# Substitutions in a minibinder against a Pyrobaculum histidine kinase

The target was a histidine kinase from Pyrobaculum, possibly a single domain of it.

Target sequence: MNAGAIASKNVICIKPSASILDAAKLMAQRNIGFLIVSSDCKRDLAGVISERDIIRAIASGIQPSEPVDNIMTRKVVYVYKDTPVWEIARLMRKYNIRHILVMDNGQIFGVISIRDLLKESDVIERLVEYAEERIDEISAHD

Starting binder: MRATFYEDENGRRRLRVTADDGESFEGERNDVDDIISTLERAKEYFKENHPDVVEVLEELLDFIR

Structure prediction before any mutation:
């Protein structure tokens, strides 16, 4: 099972100049928690933005009228179509992200959510291992 | 703790959470919402006697929600 097999190819994008409110509305309308920030939704990858990014921005006093360019994540973590699902789970945990971009031949191919990964039995066992490791990290800093 | 997918005798897809002492809780896994619901119900089931399992389930749910 690899990224190409599970990725949603119906990629939803938003322009960097669009407002944070526009991003929130689009997420609600499409029932999704992750947008690609791109002018062409194909090769121009400016960044990504999640529900969590919007919540943090609003909580910190950023106005919903401000452009997504001001809050988007610019260093995008992405994988390729042949990336196995256990590596995708590892990367999501490593970078504390719930969505990961899939690229193919220099183009935006699709998006994978943590909910997409939950259906794999070997992935759920690895997610338990990562949760236990997280708890151990917290305890070690006490 | 372990979380495993299995198919029951009627062909239904299930999720089982098993503590290190063998105590287990199981529920449906027909879709992602079933998985999350089963994990939340497992957390309540293990709350009194398995605080270590509850801690892992809380971290897992925080990550996947």
């Amino acid at each position: 099972m690899n990224a190409g097999a599970i990725a949603s190819k119906n990629v939803i994008c938003i322009k960097p100049s669009a407002s944070i409110l526009d991003a929130a509305k689009l997420m609600a309308q499409r029932n999704i928690g992750f947008l690609i920030v791109s002018s062409d939704c194909k090769r121009d990858l400016a960044g990504v933005i999640s529900e969590r990014d919007i919540i943090r921005a609003i909580a910190s006093g950023i106005q919903p009228s401000e452009p997504v360019d001001n809050i988007m994540t610019r260093k995008v973590v992405y994988v390729y179509k042949d990336t196995p699902v256990w590596e995708i789970a590892r990367l999501m945990r490593k970078y504390n992200i719930r969505h990961i971009l899939v690229m193919d031949n220099g183009q935006i191919f699709g998006v994978i959510s943590i909910r997409d990964l939950l259906k794999e039995s070997d992935v759920i066992e690895r997610l338990v291992e990562y949760a236990e490791e997280r708890i151990d990290e917290i305890s070690a800093h006490d | 703790m372990r979380a495993t997918f299995y198919e029951d005798e009627n062909g239904r897809r299930r999720l089982r959470v098993t503590a290190d002492d063998g105590e287990s809780f199981e529920g449906e896994r027909n879709d992602v919402d079933d998985i999350i619901s089963t994990l939340e119900r497992a957390k309540e089931y293990f709350k009194e006697n398995h605080p270590d399992v509850v801690e892992v389930l809380e971290e897992l749910l925080d990550f996947i929600r």

All structures and binding effects here are computed predictions that experiments would have to confirm.

## Step 1: Leucine in place of Phe5 and Glu55

On the binder's first strand, Phe5 lay against target Glu120, Ser121 and Ile124, while Glu55, on its second helix, met target Ile135. Leucine at both positions was predicted to be neutral, and the starting binder remained the parent sequence. Leu5 kept only Ile124 and Leu55 grazed Ile135, suggesting that the lost contacts contributed little.

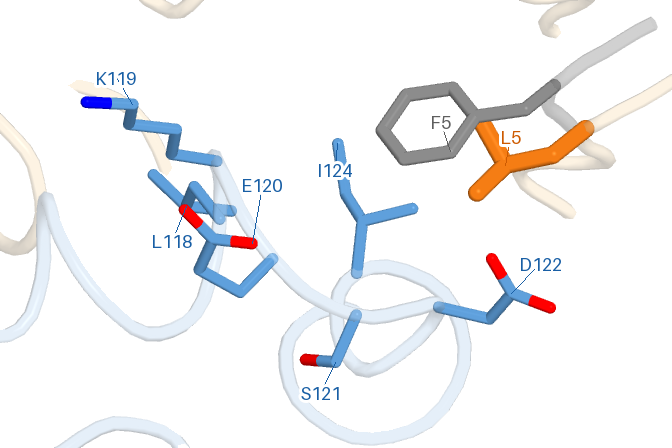
Leucine (orange) in place of binder Phe5 (gray), with target residues including Glu120, Ser121 and Ile124 in blue. The close-ups each come from a single predicted structure, whose polar contacts are dashed; a bond that most other predictions lack is treated as absent in the text.

## Step 2: Alanine in place of Val56, valine in place of Leu60

Both substitutions shortened hydrophobic side chains on the second helix, where Val56 touched target Glu132 and Ile135, and Leu60 touched target Leu127. The pair was predicted to be deleterious and was dropped. Val60 reached target Leu127 and Val128, but Ala56 only skimmed the surface. Looser packing was a likely cause, though either substitution could have been responsible.

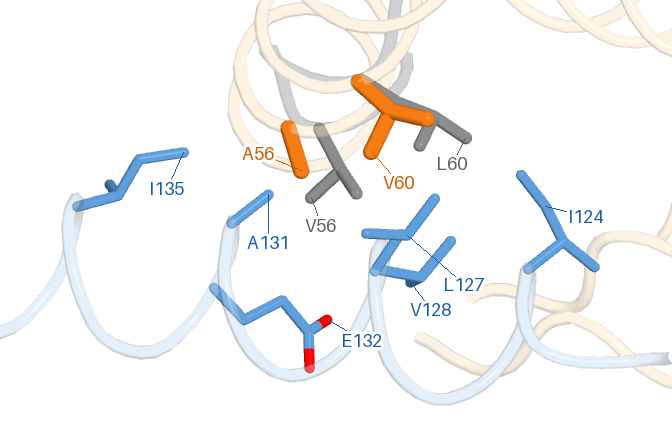
Alanine and valine in place of Val56 and Leu60, near target Leu127, Val128, Glu132 and Ile135.

## Step 3: Glutamine in place of Leu60

Glutamine alone replaced the binder leucine that rested on target Leu127. This was predicted to be strongly deleterious, and no reliable bound arrangement emerged. The nonpolar patch probably offered the amide no hydrogen bonds to replace those it would make with water.

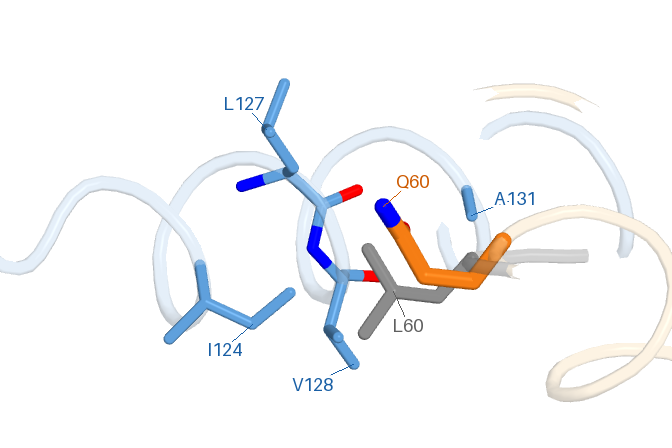
Glutamine in place of Leu60, near target Ile124, Leu127, Val128 and Ala131.

## Step 4: Phenylalanine in place of Met1, glutamine in place of Glu59

Binder Met1 touched target Val128 and made a backbone hydrogen bond to Glu132. Binder Glu59 lay against target Ala131 and Ile135 and formed a salt bridge with Arg134. Changing both was predicted to be deleterious. The binder's placement became uncertain, so contacts could not distinguish the effect of the rigid ring from that of the lost charge.

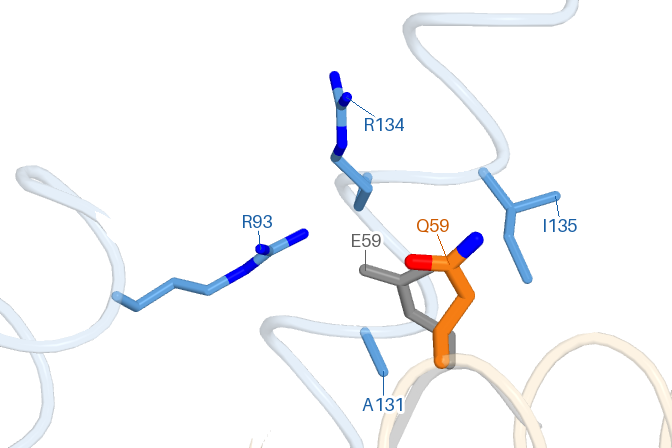
Glutamine in place of Glu59, near target Arg93, Ala131, Arg134 and Ile135.

## Step 5: Methionine in place of Val32, tyrosine in place of Phe63

Val32, on the binder's first helix, contacted target Arg115 and Leu118. Phe63, near the end of the second, nestled among target Met92, Arg93, Ile114 and Leu127. The predicted effect was neutral, and the parent sequence stood.

Met32 kept the same partners. Tyr63 hydrogen-bonded to the target backbone at Met92, Arg93 and Ile97 but lost Leu127. Elsewhere, binder Arg2 gained a salt bridge to target Glu125, while binder Asp33 lost its bridge to Arg115. Gains and losses may have cancelled.

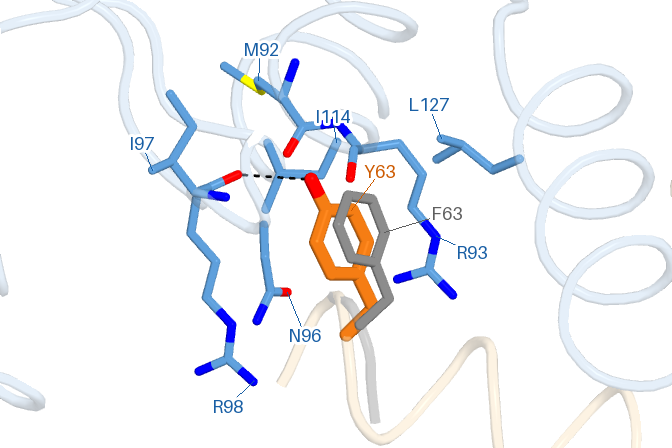
Tyrosine in place of Phe63, among target Met92, Arg93, Ile97, Ile114 and Leu127.

## Step 6: Methionine in place of Phe5, tyrosine in place of Leu60

This step removed the binder's ring from target Glu120, Ser121 and Ile124 and introduced a ring where leucine had met target Leu127. Together the substitutions were predicted to be strongly deleterious, leaving no dependable model of the complex. Given the glutamine result, a bulky, polar-tipped residue at position 60 was the likelier cause, although it was not tested alone.

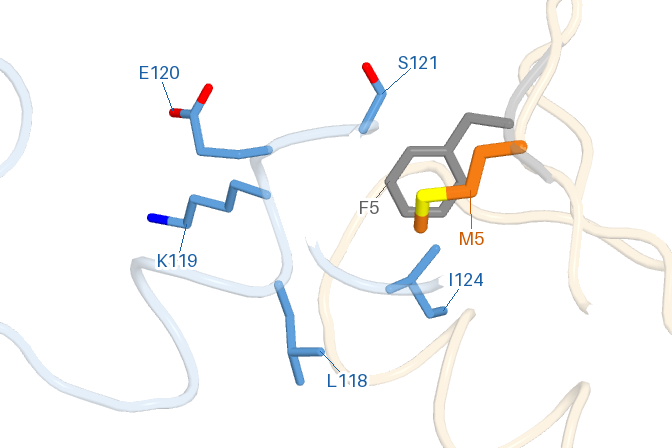
Methionine in place of Phe5, near target Glu120, Ser121 and Ile124.

## Step 7: Phenylalanine in place of Ile35

Ile35, on the binder's first helix, only brushed target Leu118. Phenylalanine there was predicted to be deleterious, even though it settled against target Leu118 and Ile124, and binder Leu60 gained target Val128 and Ala131. These contacts did not explain the result; the ring may have strained the binder's own packing.

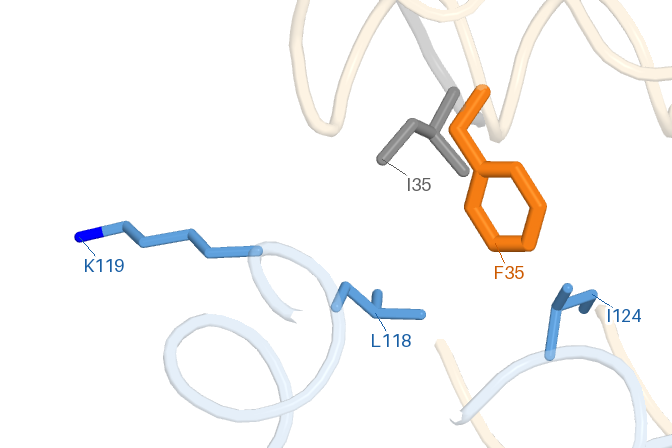
Phenylalanine in place of Ile35, beside target Leu118, Lys119 and Ile124.

## Step 8: Glutamine in place of Glu59, lysine in place of Ile64

In the parent sequence, Glu59 paired with target Arg134 and Ile64 leaned on target Leu118. The double substitution was predicted to be deleterious, and the binder could not be placed reliably. Both changes made it more positive, which plausibly suited this arginine-rich surface poorly.

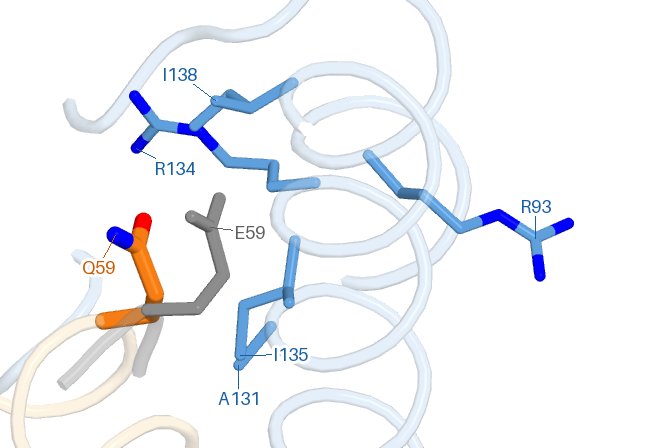
Glutamine in place of Glu59, with target Arg93, Arg134 and Ile135.

## Step 9: Glutamate in place of Asp62

Binder Asp62 engaged target Arg98 through a backbone hydrogen bond. Lengthening the side chain was predicted to be neutral and was not carried forward. Glu62 kept both the bond and the charge, which probably explained the tolerance.

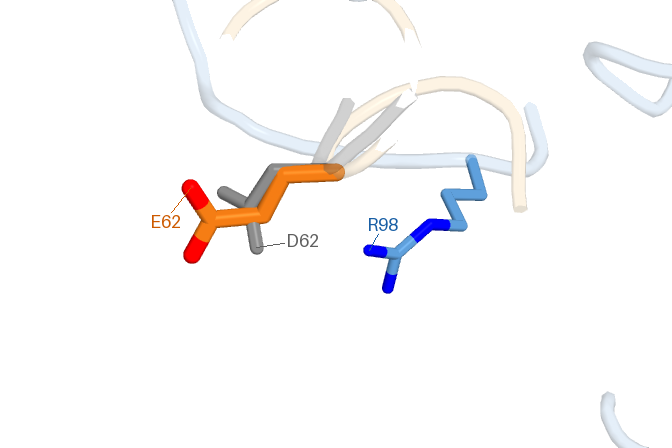
Glutamate in place of Asp62, beside target Arg98.

## Step 10: Methionine in place of Glu59, asparagine in place of Phe63

Binder Glu59 supplied the salt bridge to target Arg134, and binder Phe63 filled the pocket around target Met92, Ile114 and Leu127. Replacing both was predicted to be strongly deleterious, with no trustworthy bound structure. Losing a charge pair and a large hydrophobic contact together was the probable reason, but their shares could not be separated.

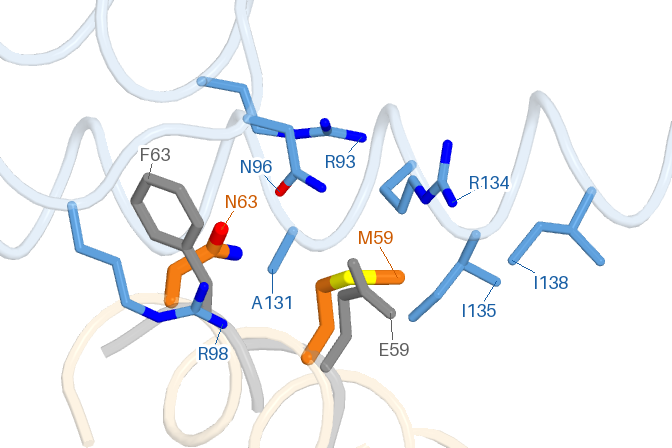
Methionine and asparagine in place of Glu59 and Phe63, overlaid on the parent's pose near target Arg93, Arg98 and Arg134.

## Step 11: Proline in place of Ile64

Ile64 held the end of the binder's second helix against target Leu118. Proline was predicted to be deleterious. It touched target Asn96 instead, and the binder lost the links from Asp33 to target Arg115 and from Asp62 to target Arg98. Lacking a backbone amide hydrogen, proline may have distorted the helix end.

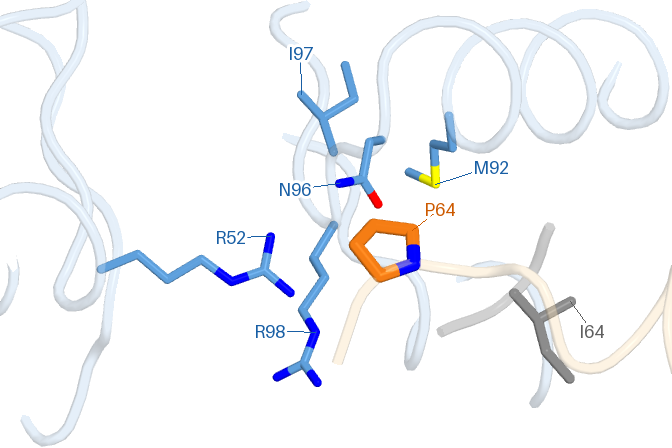
Proline in place of Ile64, near target Asn96 and Arg98, with the old binder overlaid on the new pose.

## Step 12: Tryptophan in place of Phe5, phenylalanine in place of Ile64

Larger aromatics replaced binder Phe5, which covered target Glu120, Ser121 and Ile124, and binder Ile64, which met target Leu118. The combination was predicted to be deleterious. Trp5 left Ile124 for target Leu118 and Lys119, and Phe64 added target Ile114, but binder Val32 and Asp33 both lost target Arg115. The extra bulk may have displaced the first helix.

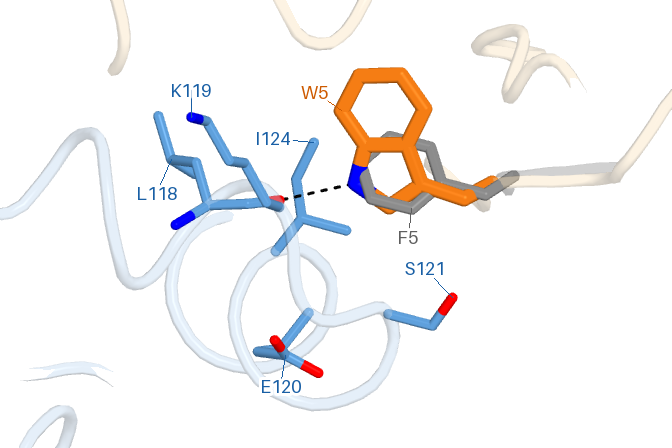
Tryptophan in place of Phe5, near target Leu118, Lys119, Ser121 and Ile124.

## Step 13: Glutamine in place of Glu59

This time the binder's partner for target Arg134 changed alone. The substitution was predicted to be neutral and was not kept. Gln59 still touched target Ala131 and Ile135, and a hydrogen bond to Arg134 apparently compensated for the salt bridge. That implicated binder Phe1 and Lys64 in steps 4 and 8, either alone or in combination with glutamine.

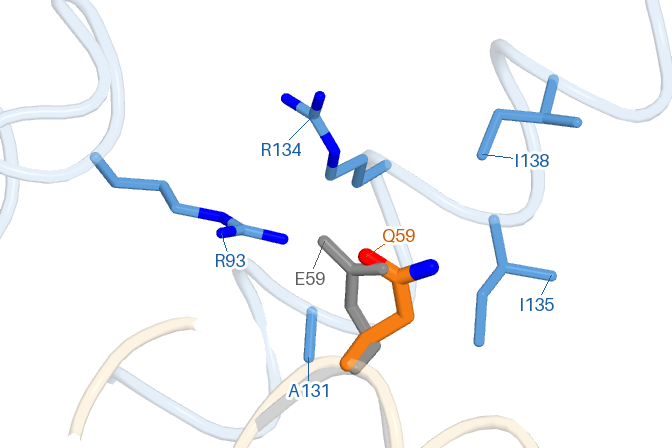
Glutamine in place of Glu59, beside target Ala131, Arg134 and Ile135.

## Step 14: Isoleucine in place of Phe5

A branched aliphatic residue replaced the ring lying on target Glu120, Ser121 and Ile124. With the effect predicted to be neutral, the parent sequence stayed. Ile5 touched target Asp122 and Ile124 and made a backbone hydrogen bond to Glu125, so an aromatic ring seemed dispensable here.

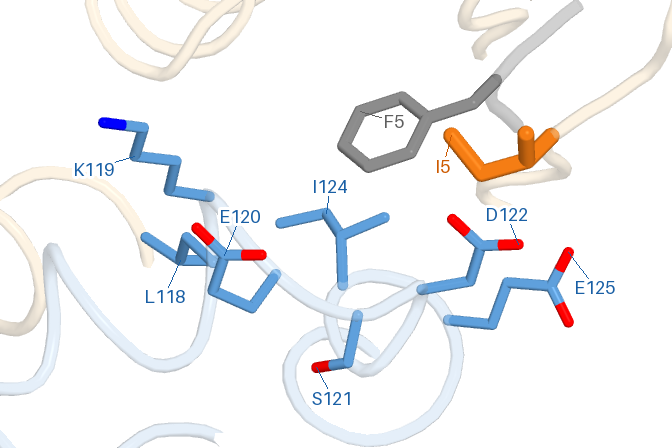
Isoleucine in place of Phe5, near target Asp122, Ile124 and Glu125.

## Step 15: Leucine in place of Phe5, aspartate in place of Glu59

Binder Phe5 lay on the patch around target Ile124, and binder Glu59 reached target Ala131, Arg134 and Ile135. This pair was predicted to be neutral and was set aside. Leu5 contacted target Asp122, Ile124 and Glu125. Asp59 formed salt bridges with target Arg93 and Arg134 but gave up glutamate's packing, perhaps an even trade.

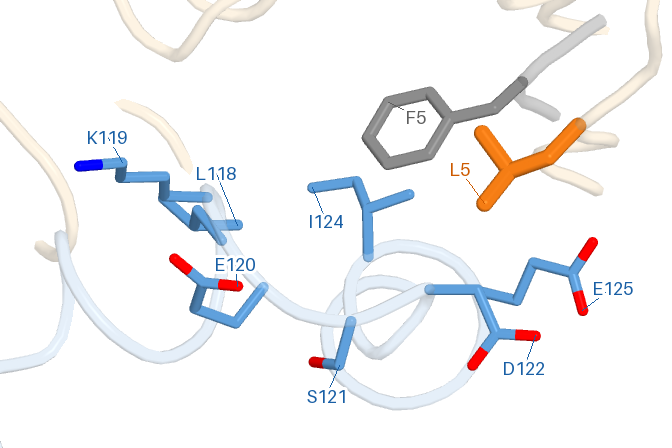
Leucine in place of Phe5, with target Asp122, Ile124 and Glu125.

## Step 16: Asparagine in place of Ala3

Ala3, on the binder's first strand, made only glancing contact with target Ile124, Glu125 and Val128. Asparagine was predicted to be deleterious, and the binding geometry became uncertain. A larger polar group probably fitted poorly in this mostly nonpolar space.

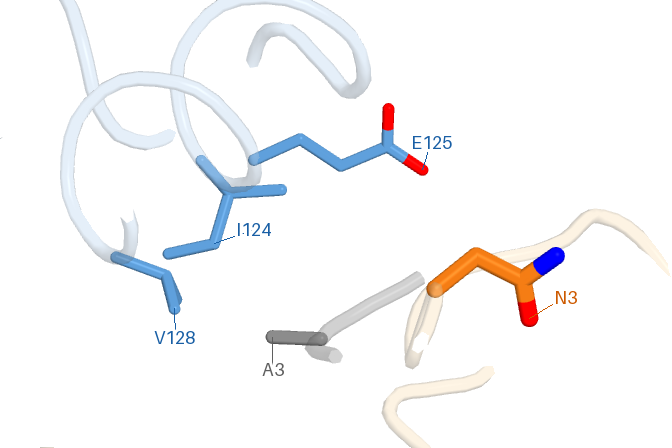
Asparagine in place of Ala3, overlaid on the parent's pose near target Ile124, Glu125 and Val128.

## Step 17: Leucine in place of Glu55, aspartate in place of Glu59

Both binder glutamates touched target Ile135, and Glu59 also engaged target Ala131 and Arg134. The combination was predicted to be beneficial and became the parent sequence.

Asp59 bridged target Arg93 and Arg134 while retaining Ala131, and Leu55 lightly touched Ile135. The shorter acid may have sat better between the arginines, with leucine favoring the helix. Each substitution had appeared in a neutral pair with Leu5, and neither was tried alone, so the credit belonged to the combination.

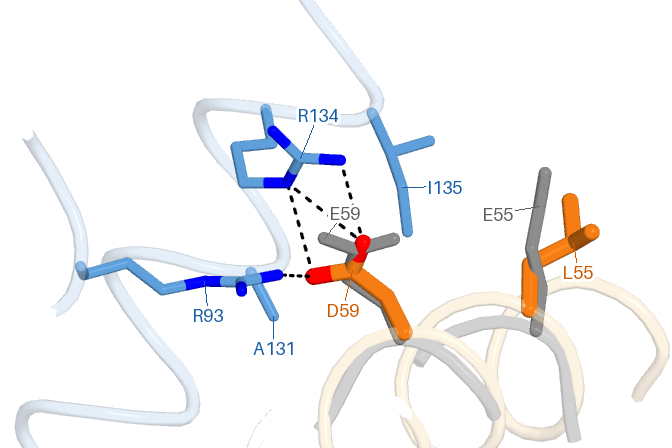
Leucine and aspartate in place of Glu55 and Glu59, near target Arg93, Ala131, Arg134 and Ile135.

## Step 18: Alanine in place of Val54, valine in place of Ile64

Binder Val54 had no consistent contact with the target, whereas Ile64 rested on target Leu118. Trimming both was predicted to be beneficial, and both substitutions joined the parent sequence.

Ala54 stayed out of the interface, and Val64 touched target Ile114 as well as Leu118. Binder Phe5 and Ile35 gained target Lys119, and binder Ile36 gained Leu118. Smaller side chains may have let the binder sit closer, though their separate effects remained unknown.

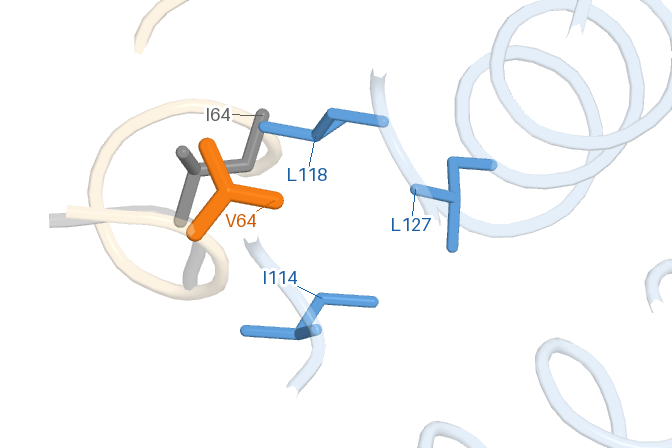
Valine in place of Ile64, near target Ile114, Leu118 and Leu127.

## Step 19: Tyrosine in place of Asp52

Asp52, early in the binder's second helix, made no lasting target contact. Tyrosine was predicted to be beneficial and was retained. It lay against target Glu132, Ile135 and Asp136 and hydrogen-bonded to Asp136, while binder Leu55 closed onto Ile135. The ring probably extended the interface, and removing a negative charge near the target's acids may also have helped.

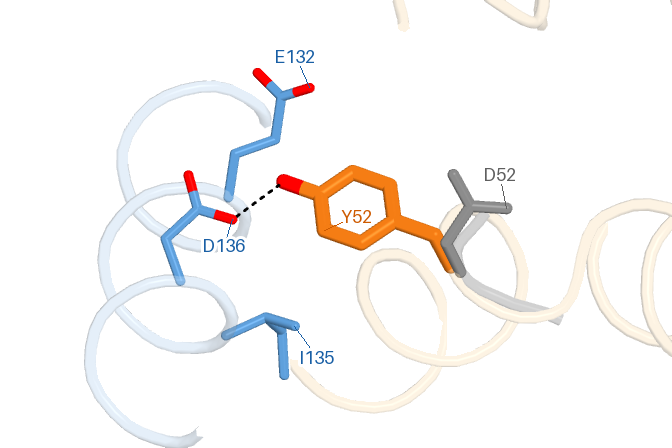
Tyrosine in place of Asp52, beside target Glu132, Ile135 and Asp136.

## The resulting design

The best design carried Tyr52, Ala54, Leu55, Asp59 and Val64. Relative to the starting binder, these substitutions together were predicted to be strongly beneficial, and the interface was modelled with confidence.

Final binder: MRATFYEDENGRRRLRVTADDGESFEGERNDVDDIISTLERAKEYFKENHPYVALVLEDLLDFVR

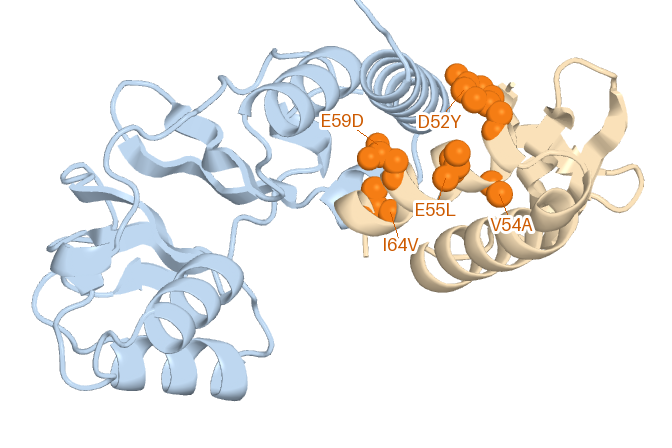
The final complex, with the target pale blue, the binder pale orange and the substituted side chains as orange spheres.

## What the predictions favored

The predictions favored a hydrophobic face on the binder's second helix: Val56 against target Ala131 and Ile135, Leu60 on target Leu127, and an aromatic residue at position 63 against target Met92, Arg93 and Ile114. A compact aliphatic residue at binder position 64 suited target Ile114 and Leu118.

Around that core, they favored binder Tyr52 reaching target Asp136, and binder Asp59, accompanied by Leu55, between target Arg93 and Arg134. On the first helix, Val32 and Ile36 covered target Leu118, and Asp33 paired with target Arg115. Binder position 5 accepted phenylalanine, isoleucine or leucine against target Ile124.

The predictions argued against polar residues at binder positions 3 and 60, phenylalanine at 35 and proline at 64. Less certainly, because the substitutions came in pairs, they also disfavored shrinking 56 and 60, phenylalanine at 1, asparagine at 63, lysine at 64, and enlarging 5 and 64 together.